The target is a carboxypeptidase regulatory-like domain-containing protein from Hyphomicrobiales.

Target sequence: MRFSGVILACVFVSGCQSTSSTAPPVRFDAQAAQFIHEKGPHRIEGQALFITRDGTPHQLTGETVRLVPATSYAVARFRAFYRGRSSIPAMWIPSVDADRTYASYTRTTRARAGGVFSFDHVAPGTYFVTAQKIYTAKGSFTPEGATMYETVRVSPDQPAVAVTLVGREEGRF

Starting binder sequence: SEEEREKMRKEIEKNLSLGEEYLAKGKYEEALQAFKQAVRLMRELRELAPSWWKRVMEGMEKLPPEYRNELISFIYP

This is the structural model for those sequences.
């Protein structure tokens, strides 16, 4: 008789461990996120930078900046990622599974010279603006950099809103 | 332990290789899960070899949009 426990430990247990246990407790609602696709007359403009361990500021020139509609799903997801902070050092970024369609309800741009970015044609609503820089120093495998975000409220009464993203490589989590 | 860390590094390399092999075979779900596992292990180990990250990014670019979007969402908030 073949002991099923041995096979289970080598095959089934490993397979089960590869599935995520960190999905947000709120289901993704595409209808609630739909306003990301609405064309509005407003602009979000800002700058992204991060502070290295030695206190030196660096601009996120060339990095991707994401605009996320602040649905209940996105709130739960950002809580799981950021755990009450606006910045997480790269070393402490958690793994959080997402609904397969989540990224389809975001917008992206690239930060230009000076770490400057903008999103045009934004509809009124509440958004997360997030950016990330992850790298390693020469000769090192330690992940450096940070992920960062801010909450931005786009009012119907204002043509533009400004935001500054500041990431920090230093901190406990 | 350093022995366990080295075992995890080998597991990262294995998953990256599996992801790339699955991409070449058009097995996109399997490729996605392999790349996600590699990223998960890199985060758990708190190590990021530049060649590992490059392989993930290249794999992501080769995935069809629905699979690419899920990997994007695993890597970014």
């Amino acid at each position: 008789m073949r002991f099923s426990g041995v096979i289970l430990a080598c095959v089934f247990v490993s397979g089960c461990q590869s599935t995520s246990s960190t999905a947000p407790p709120v289901r993704f609602d595409a209808q609630a996120a739909q306003f990301i696709h609405e064309k509005g007359p407003h602009r979000i403009e800002g700058q992204a930078l991060f502070i290295t361990r030695d206190g030196t500021p660096h601009q996120l020139t060339g990095e991707t900046v994401r605009l996320v509609p602040a649905t209940s799903y996105a709130v739960a997801r950002f809580r799981a990622f950021y755990r009450g902070r606006s910045s997480i050092p790269a070393m402490w970024i958690p793994s959080v599974d997402a609904d397969r369609t989540y990224a389809s309800y975001t917008r992206t741009t690239r930060a230009r010279a000076g770490g400057v970015f903008s999103f045009d044609h934004v509809a009124p609503g509440t958004y997360f603006v997030t950016a990330q820089k992850i790298y390693t120093a020469k000769g090192s495998f330690t992940p450096e950099g940070a992920t960062m975000y801010e909450t931005v409220r786009v009012s119907p009464d204002q043509p533009a809103v400004a935001v500054t993203l500041v990431g920090r490589e230093e901190g406990r989590f | 332990s350093e022995e366990e860390r080295e075992k995890m590094r080998k597991e990262i390399e294995k998953n990256l290789s599996l992801g790339e092999e699955y991409l070449a075979k058009g097995k996109y779900e399997e490729a996605l899960q392999a790349f996600k596992q590699a990223v998960r292990l890199m985060r758990e180990l708190r190590e990021l070899a530049p060649s590992w990250w490059k392989r993930v990014m290249e794999g992501m670019e080769k995935l069809p949009p629905e699979y690419r979007n899920e990997l994007i969402s695993f890597i970014y908030p």

All structures and changes in binding described here are computed predictions, not measurements.

Round 1. Could the binder replacements Glu70→Asp and Ser73→Glu weaken the interaction?

Prediction: Yes, greatly, leaving no reliable pose. In the starting design, helix 4 uses Glu70 to form a salt bridge with target Arg100, and Ser73 to make a backbone hydrogen bond with target Arg77. The shorter Asp may fall short, or the larger Glu may crowd the site.

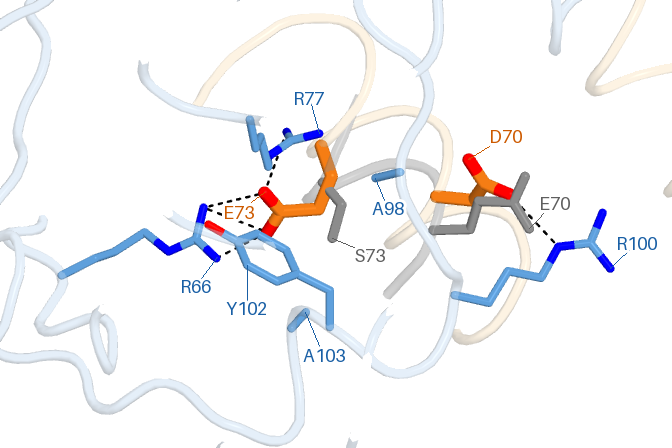
Glu70→Asp and Ser73→Glu near target Arg77 and Arg100, with old side chains gray, new ones orange and target residues blue. The close-ups each come from a single predicted structure, whose polar contacts are dashed; the description keeps to bonds found in a majority of the models.

Round 2. Could Leu48→Met with Phe74→His boost binding?

Prediction: No, binding likely stays level. Met48 keeps the loop's backbone hydrogen bond to target Phe141 and adds packing against target Ile134 and Tyr135. His74 only grazes the target's Ser95–Asp97 stretch, where Phe74 packed. Gains and losses may cancel, and the starting design stays.

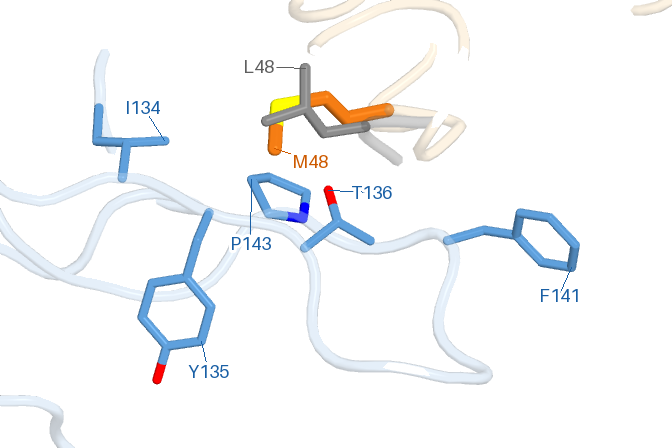
Leu48→Met beside target Ile134, Tyr135, Thr136, Phe141 and Pro143.

Round 3. Where does Ile12→Val belong: stronger binder, weaker binder, or no change?

Prediction: No change. Neither side chain at this helix 1 position makes steady contact with the target, so losing a methyl group seems to matter little.

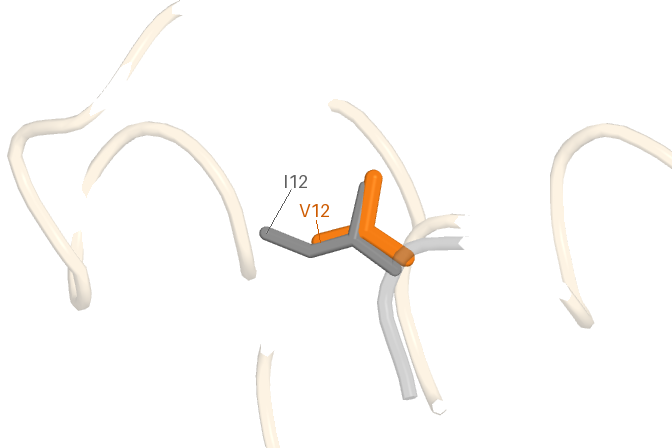
Ile12→Val, with no target residue close enough to draw.

Round 4. If the binder carried Arg40→Glu and Glu66→Ser, would binding get stronger?

Prediction: No, it would weaken. Arg40, on helix 2, lay near target Asp97, and binder Glu66 brushed target Arg100. Both light contacts disappear, as does the salt bridge from binder Lys36 to Asp97. Placing an acid near Asp97 may be unfavorable, though neither replacement is tested alone.

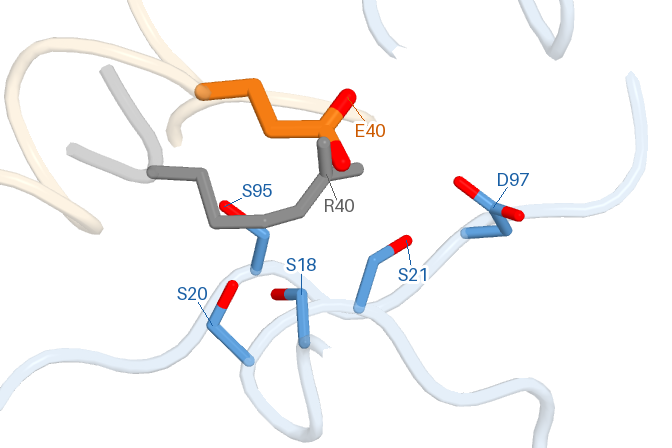
Arg40→Glu near target Ser21, Ser95 and Asp97.

Round 5. Do Ile72→Glu and Phe74→Gln make this a weaker binder?

Prediction: No, a stronger one. Ile72 only skimmed target Arg66, whereas Glu72 forms a salt bridge with it. Gln74 gives up the ring's packing on target Ser95, Val96 and Asp97, and binder Lys36 and Arg43 lose contacts too. The new bridge is a tempting explanation, but the pair cannot establish it. Both replacements enter the best design so far.

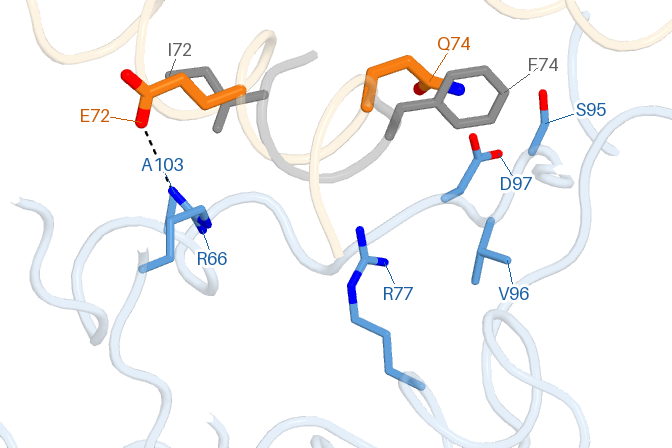
Ile72→Glu and Phe74→Gln near target Arg66, Ser95, Val96 and Asp97.

Round 6. For binding, is Glu72→Ala an upgrade or a downgrade?

Prediction: An upgrade, and Ala72 is carried forward. The salt bridge to target Arg66 gives way to a faint contact, so the bridge is evidently dispensable. Exposed charge pairs often yield little, and alanine's small size and preference for helices may suit helix 4 better.

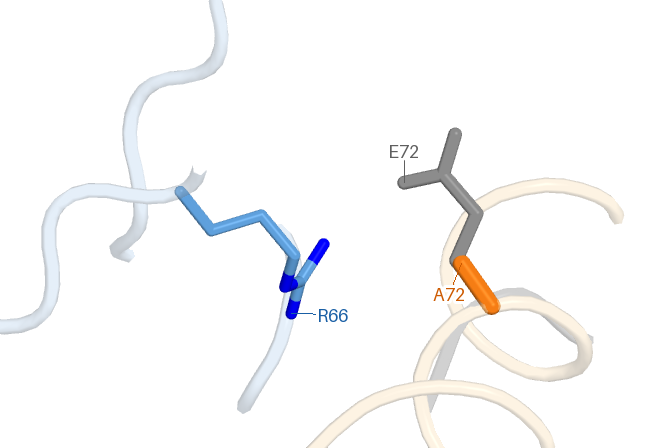
Glu72→Ala beside target Arg66.

Round 7. Could Tyr76→Gln weaken the interaction?

Prediction: Yes, severely, with no dependable pose remaining. In the binder's tail, Tyr76 packs against target Arg66 and Gln132 and makes a backbone hydrogen bond to target Arg77. Glutamine lacks the broad, flat ring that probably seats the tail there.

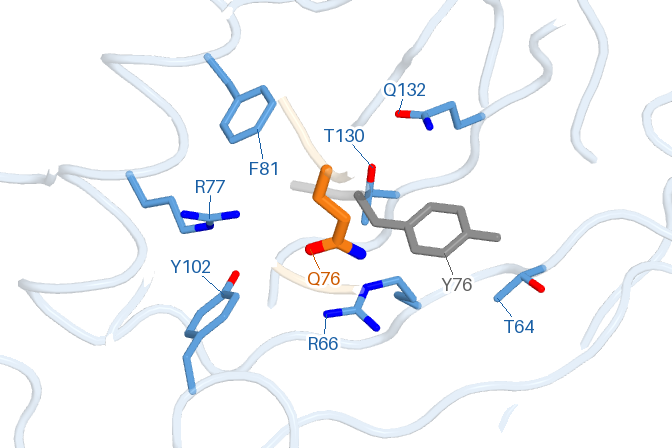
Tyr76→Gln, laid onto the earlier design's pose, near target Arg66, Arg77 and Gln132.

Round 8. Could Arg43→Trp boost binding?

Prediction: No, it likely reduces binding. Arg43, on helix 2, rests against target Ile93. Trp43 keeps that contact, reaches target Ile134 and hydrogen-bonds to the backbone of target Ala90, but binder Arg46 comes away from target Trp92. The bulky ring may disturb its neighbor, and the added contacts do not rescue the variant.

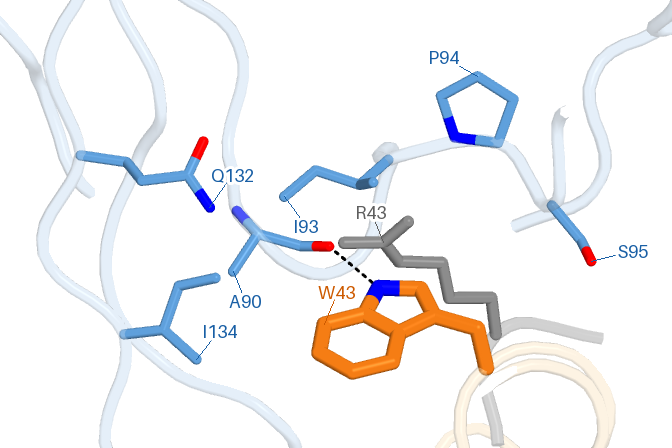
Arg43→Trp near target Ala90, Ile93 and Ile134.

Round 9. Which bin takes Arg40→Gln with Glu47→Pro: stronger, weaker, or no change?

Prediction: Much weaker, with no trustworthy pose. In the best design so far, Arg40 forms a salt bridge with target Asp97, which neutral glutamine cannot do. Glu47 lies lightly against target Phe141 and Pro143, and proline could distort its loop. Either might be responsible.

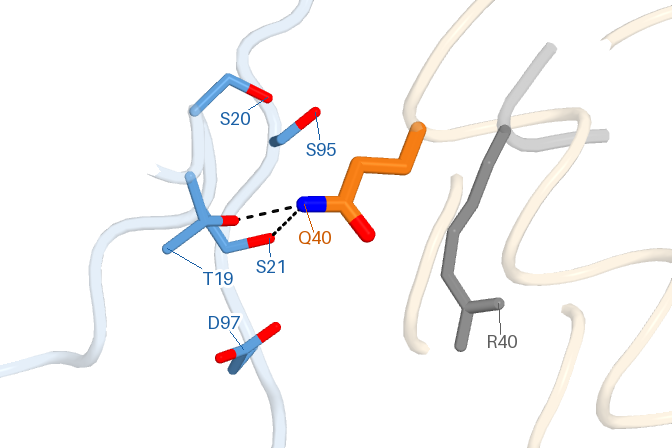
Arg40→Gln near target Ser21, Ser95 and Asp97.

Round 10. With Glu47→Ile and Ser73→Ala, would binding get stronger?

Prediction: No, it would stay about the same, and neither is kept. Ile47 grazes target Phe141 and Pro143 just as Glu47 did. Ala73 preserves the backbone hydrogen bond to target Arg77, suggesting that the serine hydroxyl is not needed.

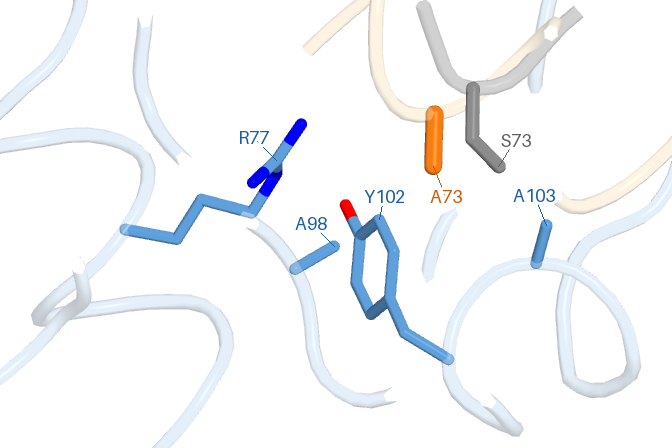
Ser73→Ala near target Arg77, Tyr102 and Ala103.

Round 11. Does Pro77→Met make this a weaker binder?

Prediction: Yes, far weaker. Pro77 ends the binder, nestling against target Phe78, Phe81 and Tyr82 while its backbone hydrogen-bonds to target Arg77 and Tyr102. Met77 retains all of these, so the contacts do not explain the drop. Proline's compact, rigid ring may fit this aromatic pocket better than a flexible chain.

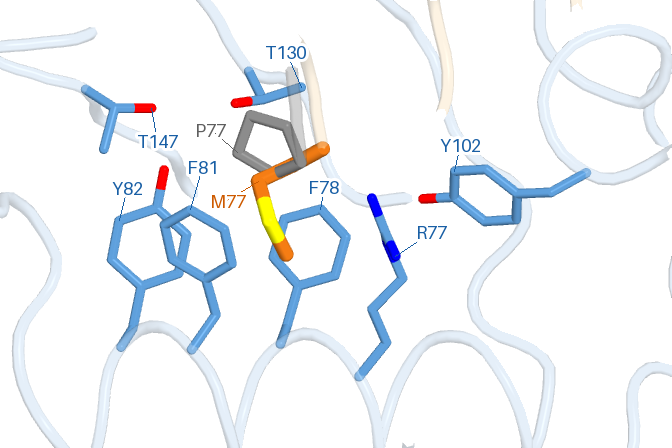
Pro77→Met among target Arg77, Phe78, Phe81, Tyr82 and Tyr102.

Round 12. Is Ala49→Gly with Pro65→Lys an upgrade or a downgrade?

Prediction: An upgrade, and both join the best design so far. Position 49 only brushes target Phe141 before and after, and position 65, on helix 4, has no lasting target contact. Binder Glu47 now packs on Phe141. Glycine may let the loop settle, or removing proline may relax the helix, but their shares cannot be separated.

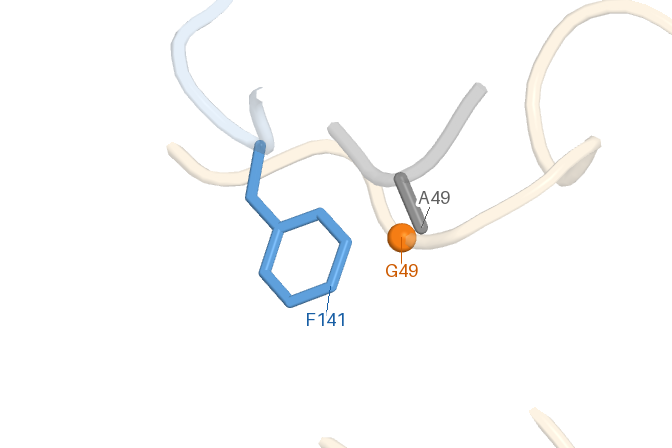
Ala49→Gly beside target Phe141, with the old binder laid onto the new pose.

Round 13. Could Trp53→Val weaken the interaction?

Prediction: Yes, by a wide margin. Trp53 reaches from helix 3 to target Ile134, while the much shorter valine holds no steady contact. The large ring probably supplies important hydrophobic packing.

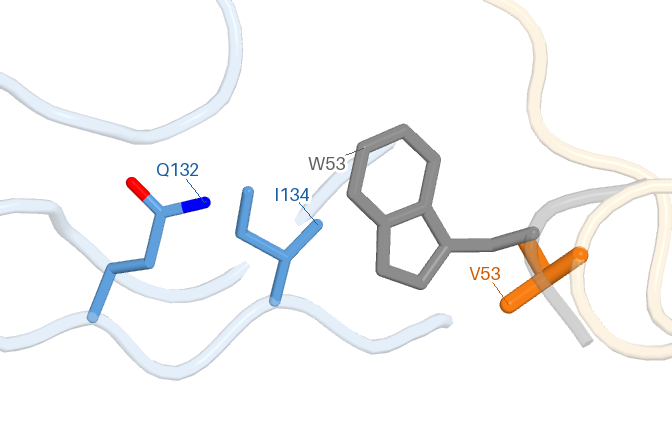
Trp53→Val near target Gln132 and Ile134.

Round 14. Could Glu44→Lys boost binding?

Prediction: No, binding likely stays level. Glu44, on helix 2, makes a glancing contact with target Thr19, which lysine loses. Charge seems unimportant at this edge of the interface.

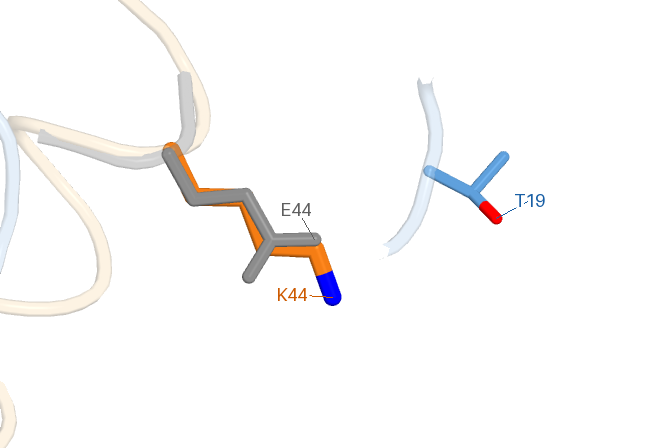
Glu44→Lys near target Thr19.

Round 15. Where does Tyr22→Glu fall: stronger, weaker, or no change?

Prediction: No change. Trading a ring for an acid is drastic chemistry, but neither engages the target steadily from this spot on helix 1.

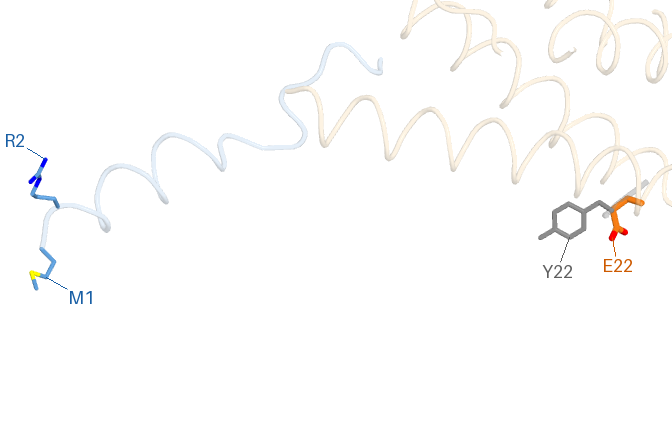
Tyr22→Glu near target Met1 and Arg2.

Round 16. If the binder carried Arg46→Leu, would binding get stronger?

Prediction: No, it would weaken. From the binder's loop, Arg46 lies against target Met91 and Trp92, while leucine reaches only Met91. Arginine's length and flat, charged tip plausibly suit the tryptophan ring better.

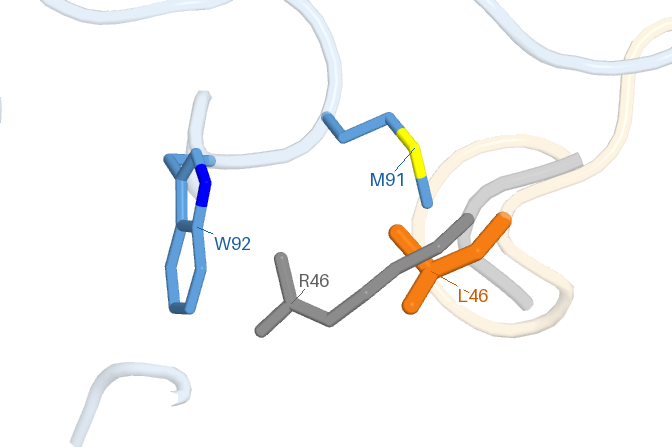
Arg46→Leu beside target Met91 and Trp92.

Round 17. Do Asn15→Leu and Lys27→Glu make this a weaker binder?

Prediction: No, binding is essentially unchanged. These positions, in helix 1 and the following loop, have no consistent target contact before or after.

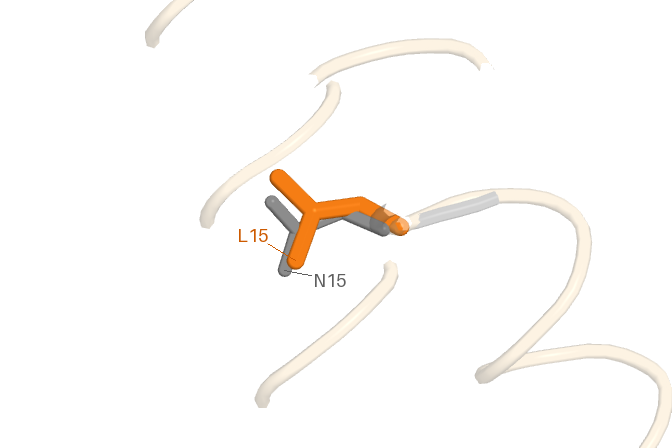
Asn15→Leu, with no target residue near enough to draw.

Round 18. Is Glu21→Leu with Arg46→Ser an upgrade or a downgrade?

Prediction: A downgrade. Binder position 21, on helix 1, makes no steady target contact either way. Ser46 merely skims target Met91 and Pro143 and loses target Trp92. Since leucine alone at position 46 also lost Trp92 and fared worse, Arg46→Ser is the likelier cause.

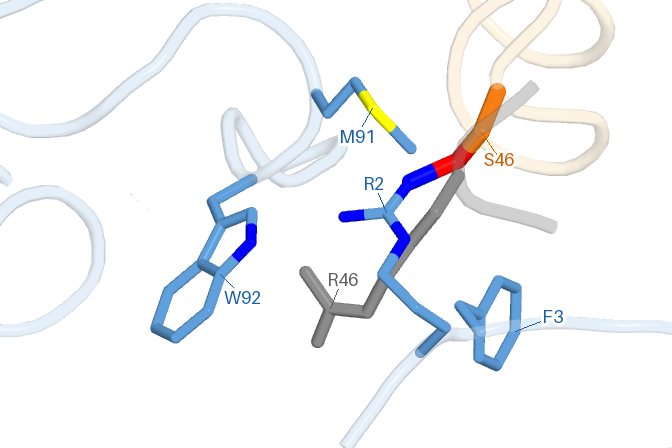
Arg46→Ser near target Met91 and Trp92.

The best design overall comes from round 12. It carries Ala49→Gly, Pro65→Lys, Ile72→Ala and Phe74→Gln, and is predicted to bind far better than the start, in a confidently modelled pose.

Final binder sequence: SEEEREKMRKEIEKNLSLGEEYLAKGKYEEALQAFKQAVRLMRELRELGPSWWKRVMEGMEKLPKEYRNELASQIYP

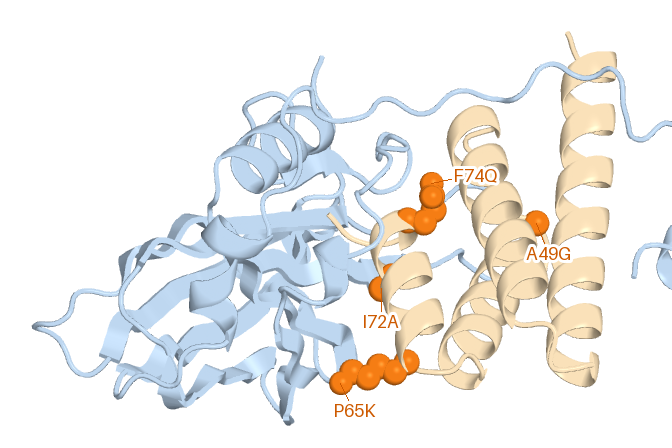
The final complex, with the target pale blue, the binder pale orange and side chains that differ from the start as orange spheres.

What does this target want from a binder? The predictions favor a tail with aromatic Tyr76 against target Arg66 and Gln132, and compact Pro77 among target Phe78, Phe81 and Tyr82. They favor large Trp53 on target Ile134 and long Arg46 across target Met91 and Trp92, with the backbone of binder residue 48 bonded to target Phe141.

On evidence from paired replacements, they also favor Arg40 facing target Asp97, Glu70 facing target Arg100, a small residue at binder position 73, and the Gly49 and Lys65 combination. At binder position 72 alanine does better than a salt-bridging glutamate, and position 74 needs no aromatic ring.

The predictions argue against shrinking Arg46, Trp53 or Tyr76, swapping Pro77 for a flexible chain, or putting tryptophan at position 43, while replacements in helix 1 seem to offer little. Here, an extra contact is no guarantee of stronger predicted binding.